The target is a protein from Clostridium sp. that contains a GCN5-related N-acetyltransferase domain.

Target sequence, possibly a single domain of the protein: MIKVDIVFRKAKVIDLDGINTLIGDVFKHHLDEVNNNLDMFNLVGVHNNIVVAHLYVTKIYNAITKENWYKIDDLCVKEGYRGLGIGTKLLEKLDQVAKSDNISYLELTSNKKRCAAHKLYQKNNFKIIETDLFRKEIN

The site combines a helical face with nearby strands and loops, and the binder is a nanobody of 115 residues.

Starting sequence: QVQLVESGGALVQPGGSLRLSCAASGFDFRFFDTRWYRQAPGKEREWVAGMEEEGRGTSYEDSVKGRFTISRDDARNTVYLQMNSLKPEDTAVYYCNVDILRDYWGQGTQVTVSS

Predicted complex (target, then binder):
Amino acid sequence: MIKVDIVFRKAKVIDLDGINTLIGDVFKHHLDEVNNNLDMFNLVGVHNNIVVAHLYVTKIYNAITKENWYKIDDLCVKEGYRGLGIGTKLLEKLDQVAKSDNISYLELTSNKKRCAAHKLYQKNNFKIIETDLFRKEIN
Amino acid sequence: QVQLVESGGALVQPGGSLRLSCAASGFDFRFFDTRWYRQAPGKEREWVAGMEEEGRGTSYEDSVKGRFTISRDDARNTVYLQMNSLKPEDTAVYYCNVDILRDYWGQGTQVTVSS
């Protein structure tokens, strides 16, 4: 296994194209801008100025439970960099950010077909919640 | 809650040594860049030394190179500043800093170098 020197950090404006290459390839998604603030931010893994890992965070307050939590979207690792523990290191960085921000829990949803992603989440102490997601389109 | 607590500041004679400590809670120093700053009376706060996450590297302001050393004890979640060959111009309040989603600062520890 290659010992890659990857820096895990908040995304900068310069990372936008690299993020879009990665999330476009994996999810067919596009981000118009990197807009870092306390409630929404991206974390990236960077190797030789190439974005090789990404996740997006939305901070949510639930007034009934009185808890802040992070919703994770578009968590992915670049093809060719998978299987090197990079996803785990990205999640470990996020855990420390969450701890500093007094976050109660992290949640995500993942397509059932993404078996490797599910293994990553389970190794990182995510538990499957047995519930359904319902979506209603508003036109 | 993030908390940084500096300690170890004292009155010392020129040529003496001190070790400052910065103990952290609410995060793990391994995952973030850590910095020491100082502020002398009537001056702006100035950067002194830095340590990159995961031991990737250290850096120092020119006037302290070779005299000051930043280090970290991961088990105690504590960052140190070893200060040798102290000079009167090193007299300042020393602050520990980490940048996570925002900058966090300790309350500072006073170092005074005087005969």
């Amino acid at each position: 296994m290659i010992k890659v020197d990857i820096v895990f950090r908040k995304a900068k404006v310069i990372d936008l194209d690299g993020i879009n290459t990665l999330i476009g390839d994996v999810f067919k998604h596009h981000l118009d801008e990197v807009n870092n603030n306390l409630d929404m931010f991206n974390l990236v893994g960077v190797h030789n100025n190439i974005v090789v890992a990404h996740l997006y965070v939305t901070k949510i307050y639930n007034a009934i439970t009185k808890e802040n939590w992070y919703k994770i979207d578009d968590l992915c690792v670049k093809e060719g960099y998978r299987g090197l523990g990079i996803g785990t290191k990205l999640l470990e960085k996020l855990d420390q950010v969450a701890k500093s921000d007094n976050i109660s829990y992290l949640e995500l949803t993942s397509n059932k077909k993404r078996c490797a992603a599910h293994k990553l989440y389970q190794k990182n102490n995510f538990k499957i919640i047995e519930t359904d997601l319902f979506r209603k389109e508003i036109n | 809650q993030v908390q940084l607590v500096e300690s170890g500041g004292a009155l010392v004679q020129p040529g003496g040594s001190l070790r400052l400590s910065c103990a952290a809670s609410g995060f793990d120093f391994r995952f973030f860049d850590t910095r020491w700053y100082r502020q002398a009376p009537g001056k702006e706060r100035e950067w002194v030394a830095g340590m990159e996450e995961e031991g990737r590297g250290t850096s120092y302001e020119d006037s302290v190179k070779g005299r000051f050393t930043i280090s970290r004890d991961d088990a105690r979640n504590t960052v140190y500043l070893q200060m040798n060959s102290l000079k009167p111009e090193d007299t300042a309040v020393y602050y520990c800093n980490v940048d996570i989603l925002r900058d966090y600062w300790g309350q500072g520890t006073q170092v005074t170098v005087s005969s």

At the outset, the binder's CDR1 and CDR3 loops lie against the target helix between Glu92 and Asp101, while CDR2 reaches target Lys93 and the stretch from Asp5 to Val7. All structures and outcomes described here are computed predictions, untested by experiment.

The first mutant is Leu101Asp, in CDR3, and its predicted affinity is far worse than that of the starting design. The leucine rests against target Phe41, Val97 and Asp101, whereas the mutant has no reliable placement. A carboxylate is probably ill suited to a hydrophobic patch bordered by another acid.

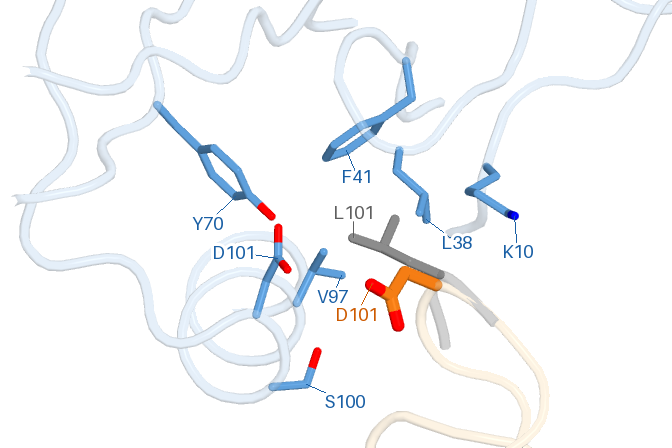
Leu101Asp overlaid on the earlier pose, with the old side chain in gray, the new one in orange and target residues, including Phe41, Val97 and Asp101, in blue. In every panel, a dashed line is a polar contact in that particular model; the description keeps to bonds found in a majority of the models.

As a result of Phe32Leu, in CDR1, predicted affinity decreases sharply. The phenylalanine lies across target Lys93, Gln96 and Val97, and with leucine no convincing complex forms. Hydrophobic character alone appears insufficient here.

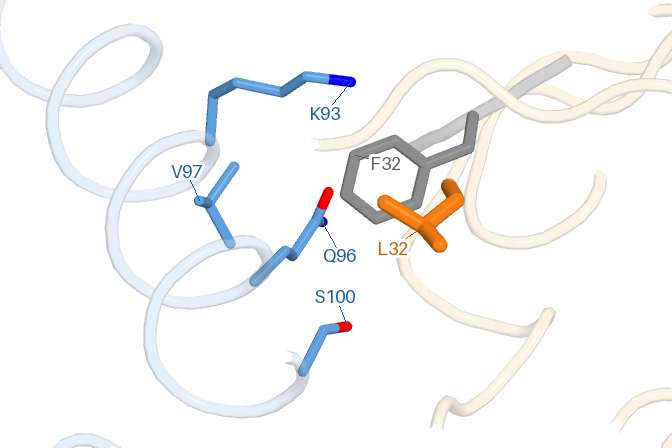
Phe32Leu beside target Lys93, Gln96, Val97 and Ser100.

The modelled grip of the Gly26Thr mutant is about as tight as before. This CDR1 glycine forms a main-chain hydrogen bond with the backbone of target Ser100, while threonine only grazes Lys99 and Ser100. A new bond from the binder's Leu101 backbone to target Lys10 may offset the loss, but the change is not kept.

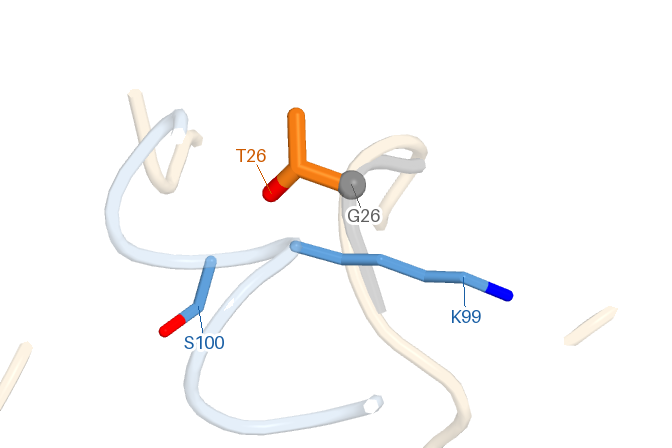
Gly26Thr beside target Lys99 and Ser100.

In CDR3, Ile100Lys pushes predicted binding steeply downward. Isoleucine sits against target Val97 and Ser100, and the lysine mutant cannot be placed with confidence. The likely cost is a charge where a branched hydrocarbon covered the valine.

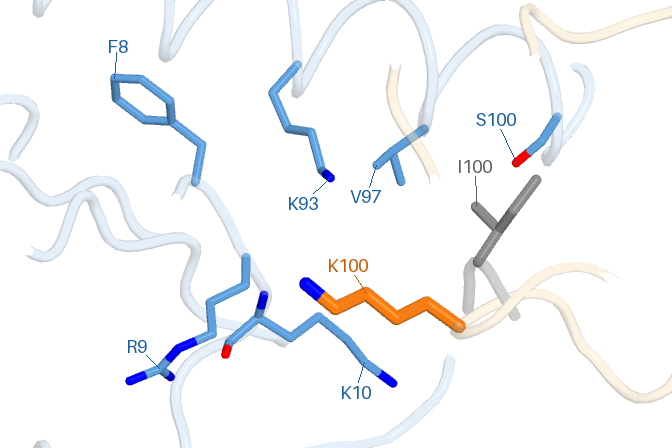
Ile100Lys overlaid on the earlier pose, near target Lys10, Lys93, Val97 and Ser100.

The Phe27Tyr mutant is expected to bind about as well as the starting design. This CDR1 ring skims target Gln96, Lys99 and Ser100, and tyrosine skims only Gln96 and Lys99. The backbone bond between binder Gly26 and target Ser100 disappears without evident cost, and the starting design stands.

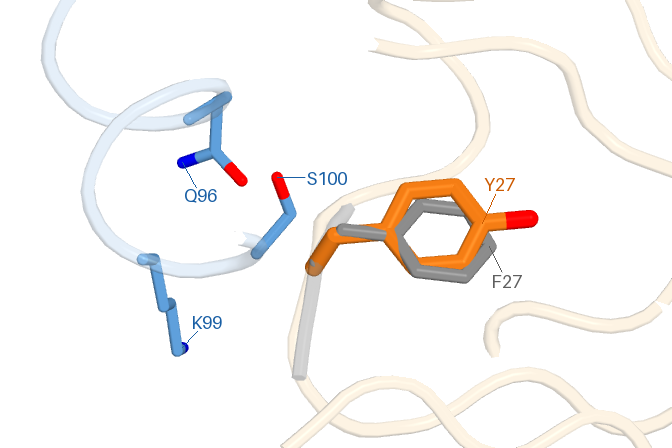
Phe27Tyr beside target Gln96, Lys99 and Ser100.

When Glu53Gln is made in CDR2, predicted binding goes up. Glutamate forms a salt bridge with target Lys93, whereas glutamine hydrogen-bonds to the backbone of target Phe8. An amide can donate a hydrogen bond and is easier to strip of water than a carboxylate, which may explain why giving up the ion pair pays. This mutant becomes the best design so far, and subsequent changes are made on it.

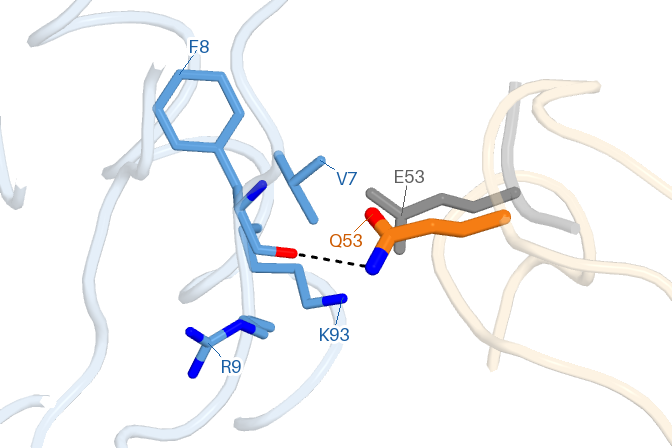
Glu53Gln beside target Val7, Phe8, Arg9 and Lys93.

With Phe27Ala, predicted affinity is maintained. The ring's light touch on the target helix vanishes, as do the backbone bonds from binder Gly26 and Asp28 to target Ser100 and Gln96, and the contact of binder Phe31 with target Glu92. Binder Gln53 gains a hydrogen bond to target Lys93, perhaps in compensation. The ring seems dispensable for binding, though the change is not adopted.

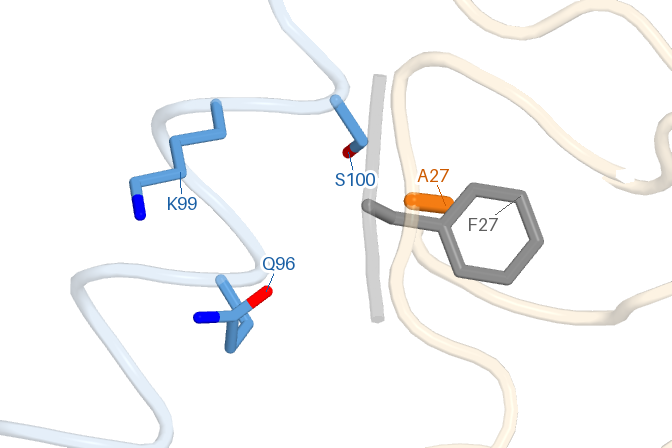
Phe27Ala beside target Gln96, Lys99 and Ser100.

As a result of Arg56Asn, in CDR2, computed affinity decreases. Arginine forms a salt bridge with target Asp5 and leans on Val7; the short, neutral asparagine scarcely reaches Val7. An added hydrogen bond between binder Gln53 and target Lys93 evidently does not make up the difference.

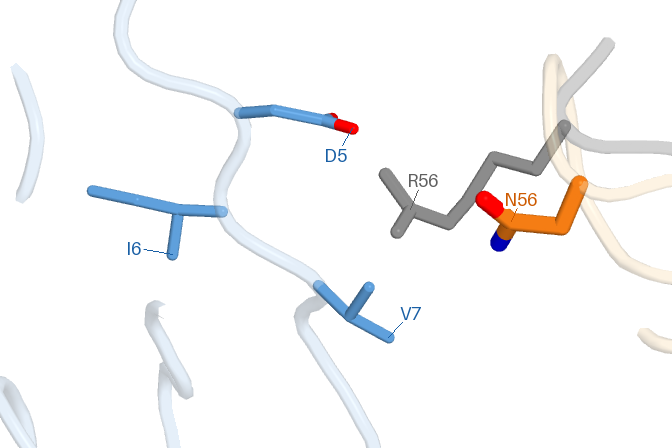
Arg56Asn beside target Asp5, Ile6 and Val7.

The predicted grip of the Arg56Tyr mutant is looser than that of the best design so far. Tyrosine lies along target Asp5, Ile6 and Val7 and hydrogen-bonds to the Ile6 backbone, but it cannot form the salt bridge. Together, the two replacements suggest that positive charge matters more here than added packing.

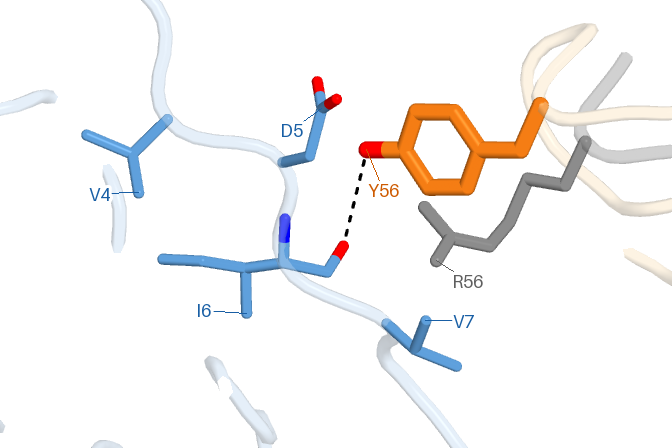
Arg56Tyr beside target Val4, Asp5, Ile6 and Val7.

The CDR3 change Tyr104Ser drives modelled binding far downward. The tyrosine only brushes target Ser100, yet the serine mutant lacks a dependable bound position. So slight a contact does not explain the result; the ring may instead support the shape of the loop.

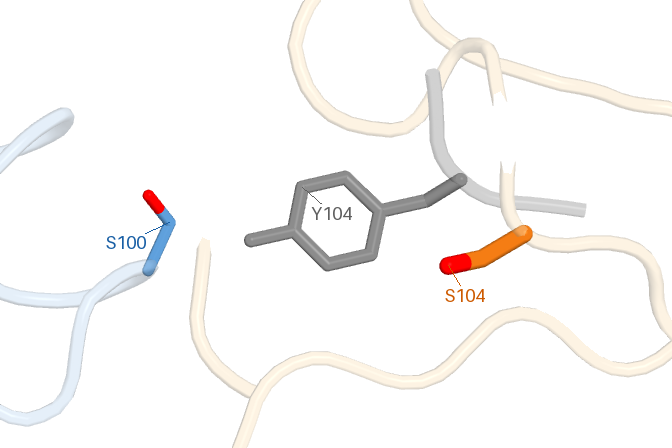
Tyr104Ser overlaid on the earlier pose, near target Ser100.

The Gly26Pro mutant is predicted to bind better. Proline gives up glycine's backbone bond to target Ser100 and settles against Lys99, while binder Asp28 gains packing against target Gln96. Since threonine here brought no gain, albeit in an earlier design, the benefit may come from the proline ring's fit or its restraint of CDR1. The change joins Glu53Gln in the best design so far.

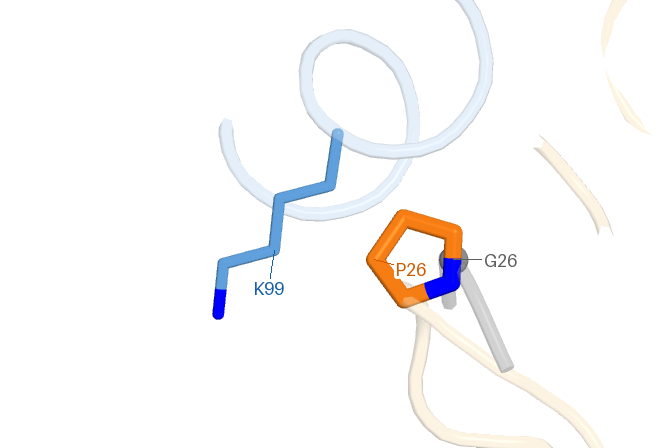
Gly26Pro beside target Lys99.

If Phe32Met is made in this binder, predicted binding falls a long way. Of target Lys93, Gln96 and Val97, methionine retains contact only with Gln96, and the binder shifts. Binder Asp28 loses its packing against Gln96, and binder Ile100 its backbone bond to target Lys10. A flexible chain apparently cannot seat the nanobody as the ring does.

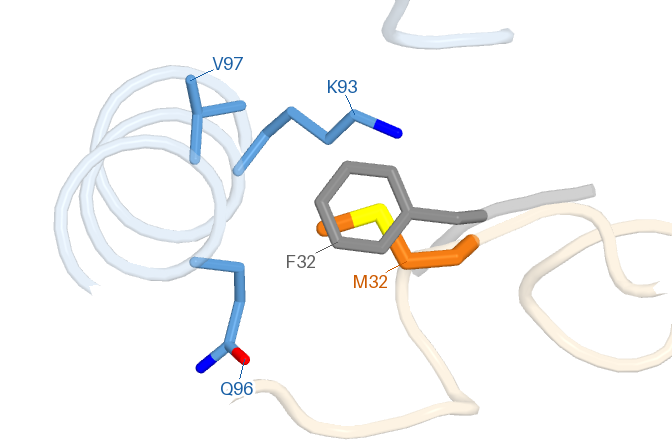
Phe32Met beside target Lys93, Gln96 and Val97.

For Asp99Asn, in CDR3, predicted affinity is greatly worsened. The aspartate hardly meets target Lys10, but its amide counterpart leaves the complex without a trustworthy arrangement. Direct contacts do not account for this, although longer-range attraction to the lysine or a role within the loop might.

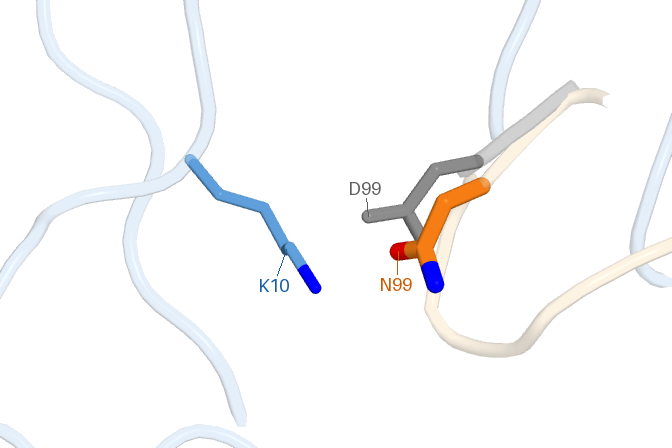
Asp99Asn overlaid on the earlier pose, near target Lys10.

As a result of Phe32Trp, computed affinity drops steeply. Tryptophan still covers target Lys93, Gln96 and Val97, and binder Asp28 and Gln53 even gain hydrogen bonds to Gln96 and Lys93, respectively. The contacts leave the loss unexplained, but alongside leucine and methionine it suggests a need for the particular size and shape of phenylalanine.

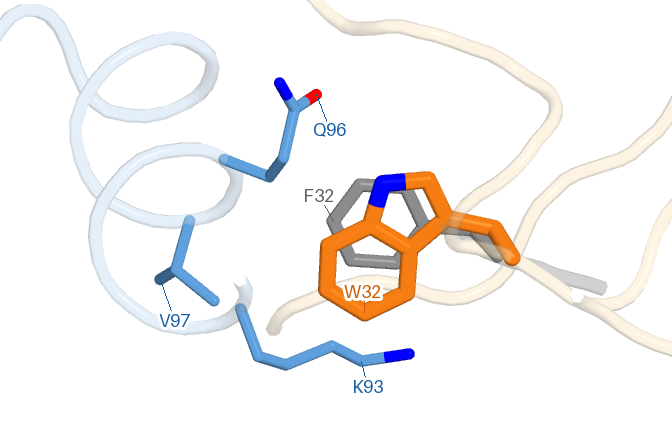
Phe32Trp beside target Lys93, Gln96 and Val97.

The expected grip of the Asp28Gln mutant, altered in CDR1, is essentially unchanged. Both residues rest against target Gln96 and bond to it through their own backbone, so the charge appears to matter little. Aspartate is retained.

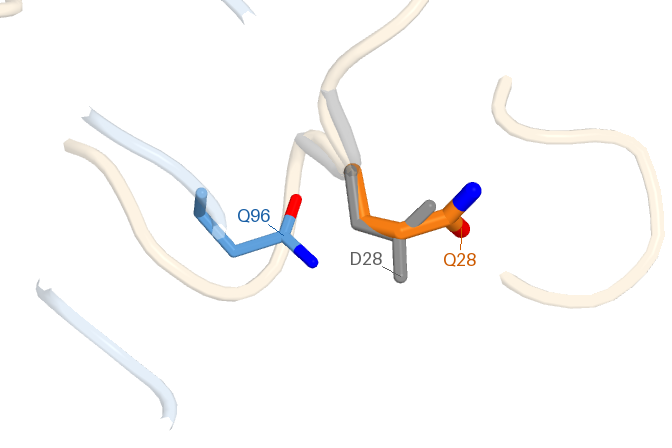
Asp28Gln beside target Gln96.

Tyr104Asp sends predicted binding sharply downward. In the best design so far, the tyrosine hydrogen-bonds to the backbone of target Ser100; with aspartate, no credible binding mode emerges. Serine was also very costly when that contact was marginal, so loss of the ring is a likelier common cause than loss of the bond.

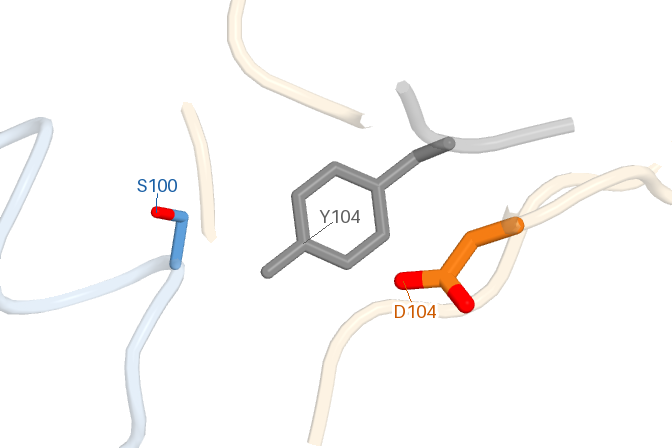
Tyr104Asp overlaid on the earlier pose, near target Ser100.

The best design overall is Gly26Pro+Glu53Gln. It is predicted to bind far better than the starting design, and its interface is modelled with moderate confidence.

Final sequence: QVQLVESGGALVQPGGSLRLSCAASPFDFRFFDTRWYRQAPGKEREWVAGMEQEGRGTSYEDSVKGRFTISRDDARNTVYLQMNSLKPEDTAVYYCNVDILRDYWGQGTQVTVSS

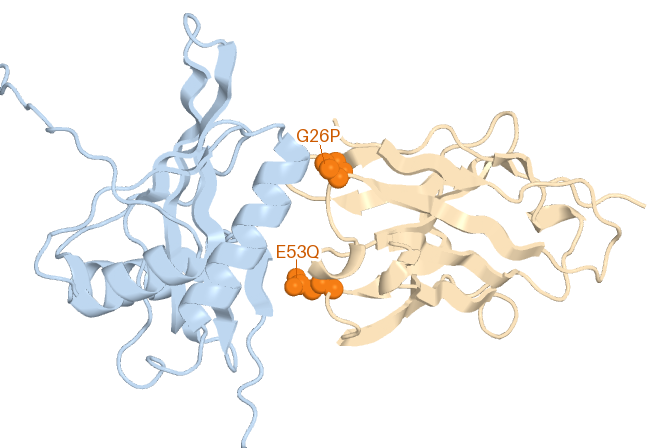
The whole final complex, with the target in pale blue, the binder in pale orange and the side chains of Gly26Pro+Glu53Gln as orange spheres.

The predictions favor a binder that covers the target helix around Val97 with hydrophobic side chains: phenylalanine specifically at position 32, isoleucine at 100, and leucine at 101, which also reaches target Phe41. Binder Phe31 lies on the same helix, though it is never varied. In CDR2 they favor a neutral amide at 53 for the target's Phe8 backbone and arginine at 56 for its Asp5. In CDR1 they favor proline at 26 against target Lys99, while positions 27 and 28 tolerate the changes tried. They argue against introducing charge at 100 or 101, removing it at 56, substituting other hydrophobic residues at 32, or replacing binder Asp99 or Tyr104, both of which seem to matter more than their modest contacts suggest.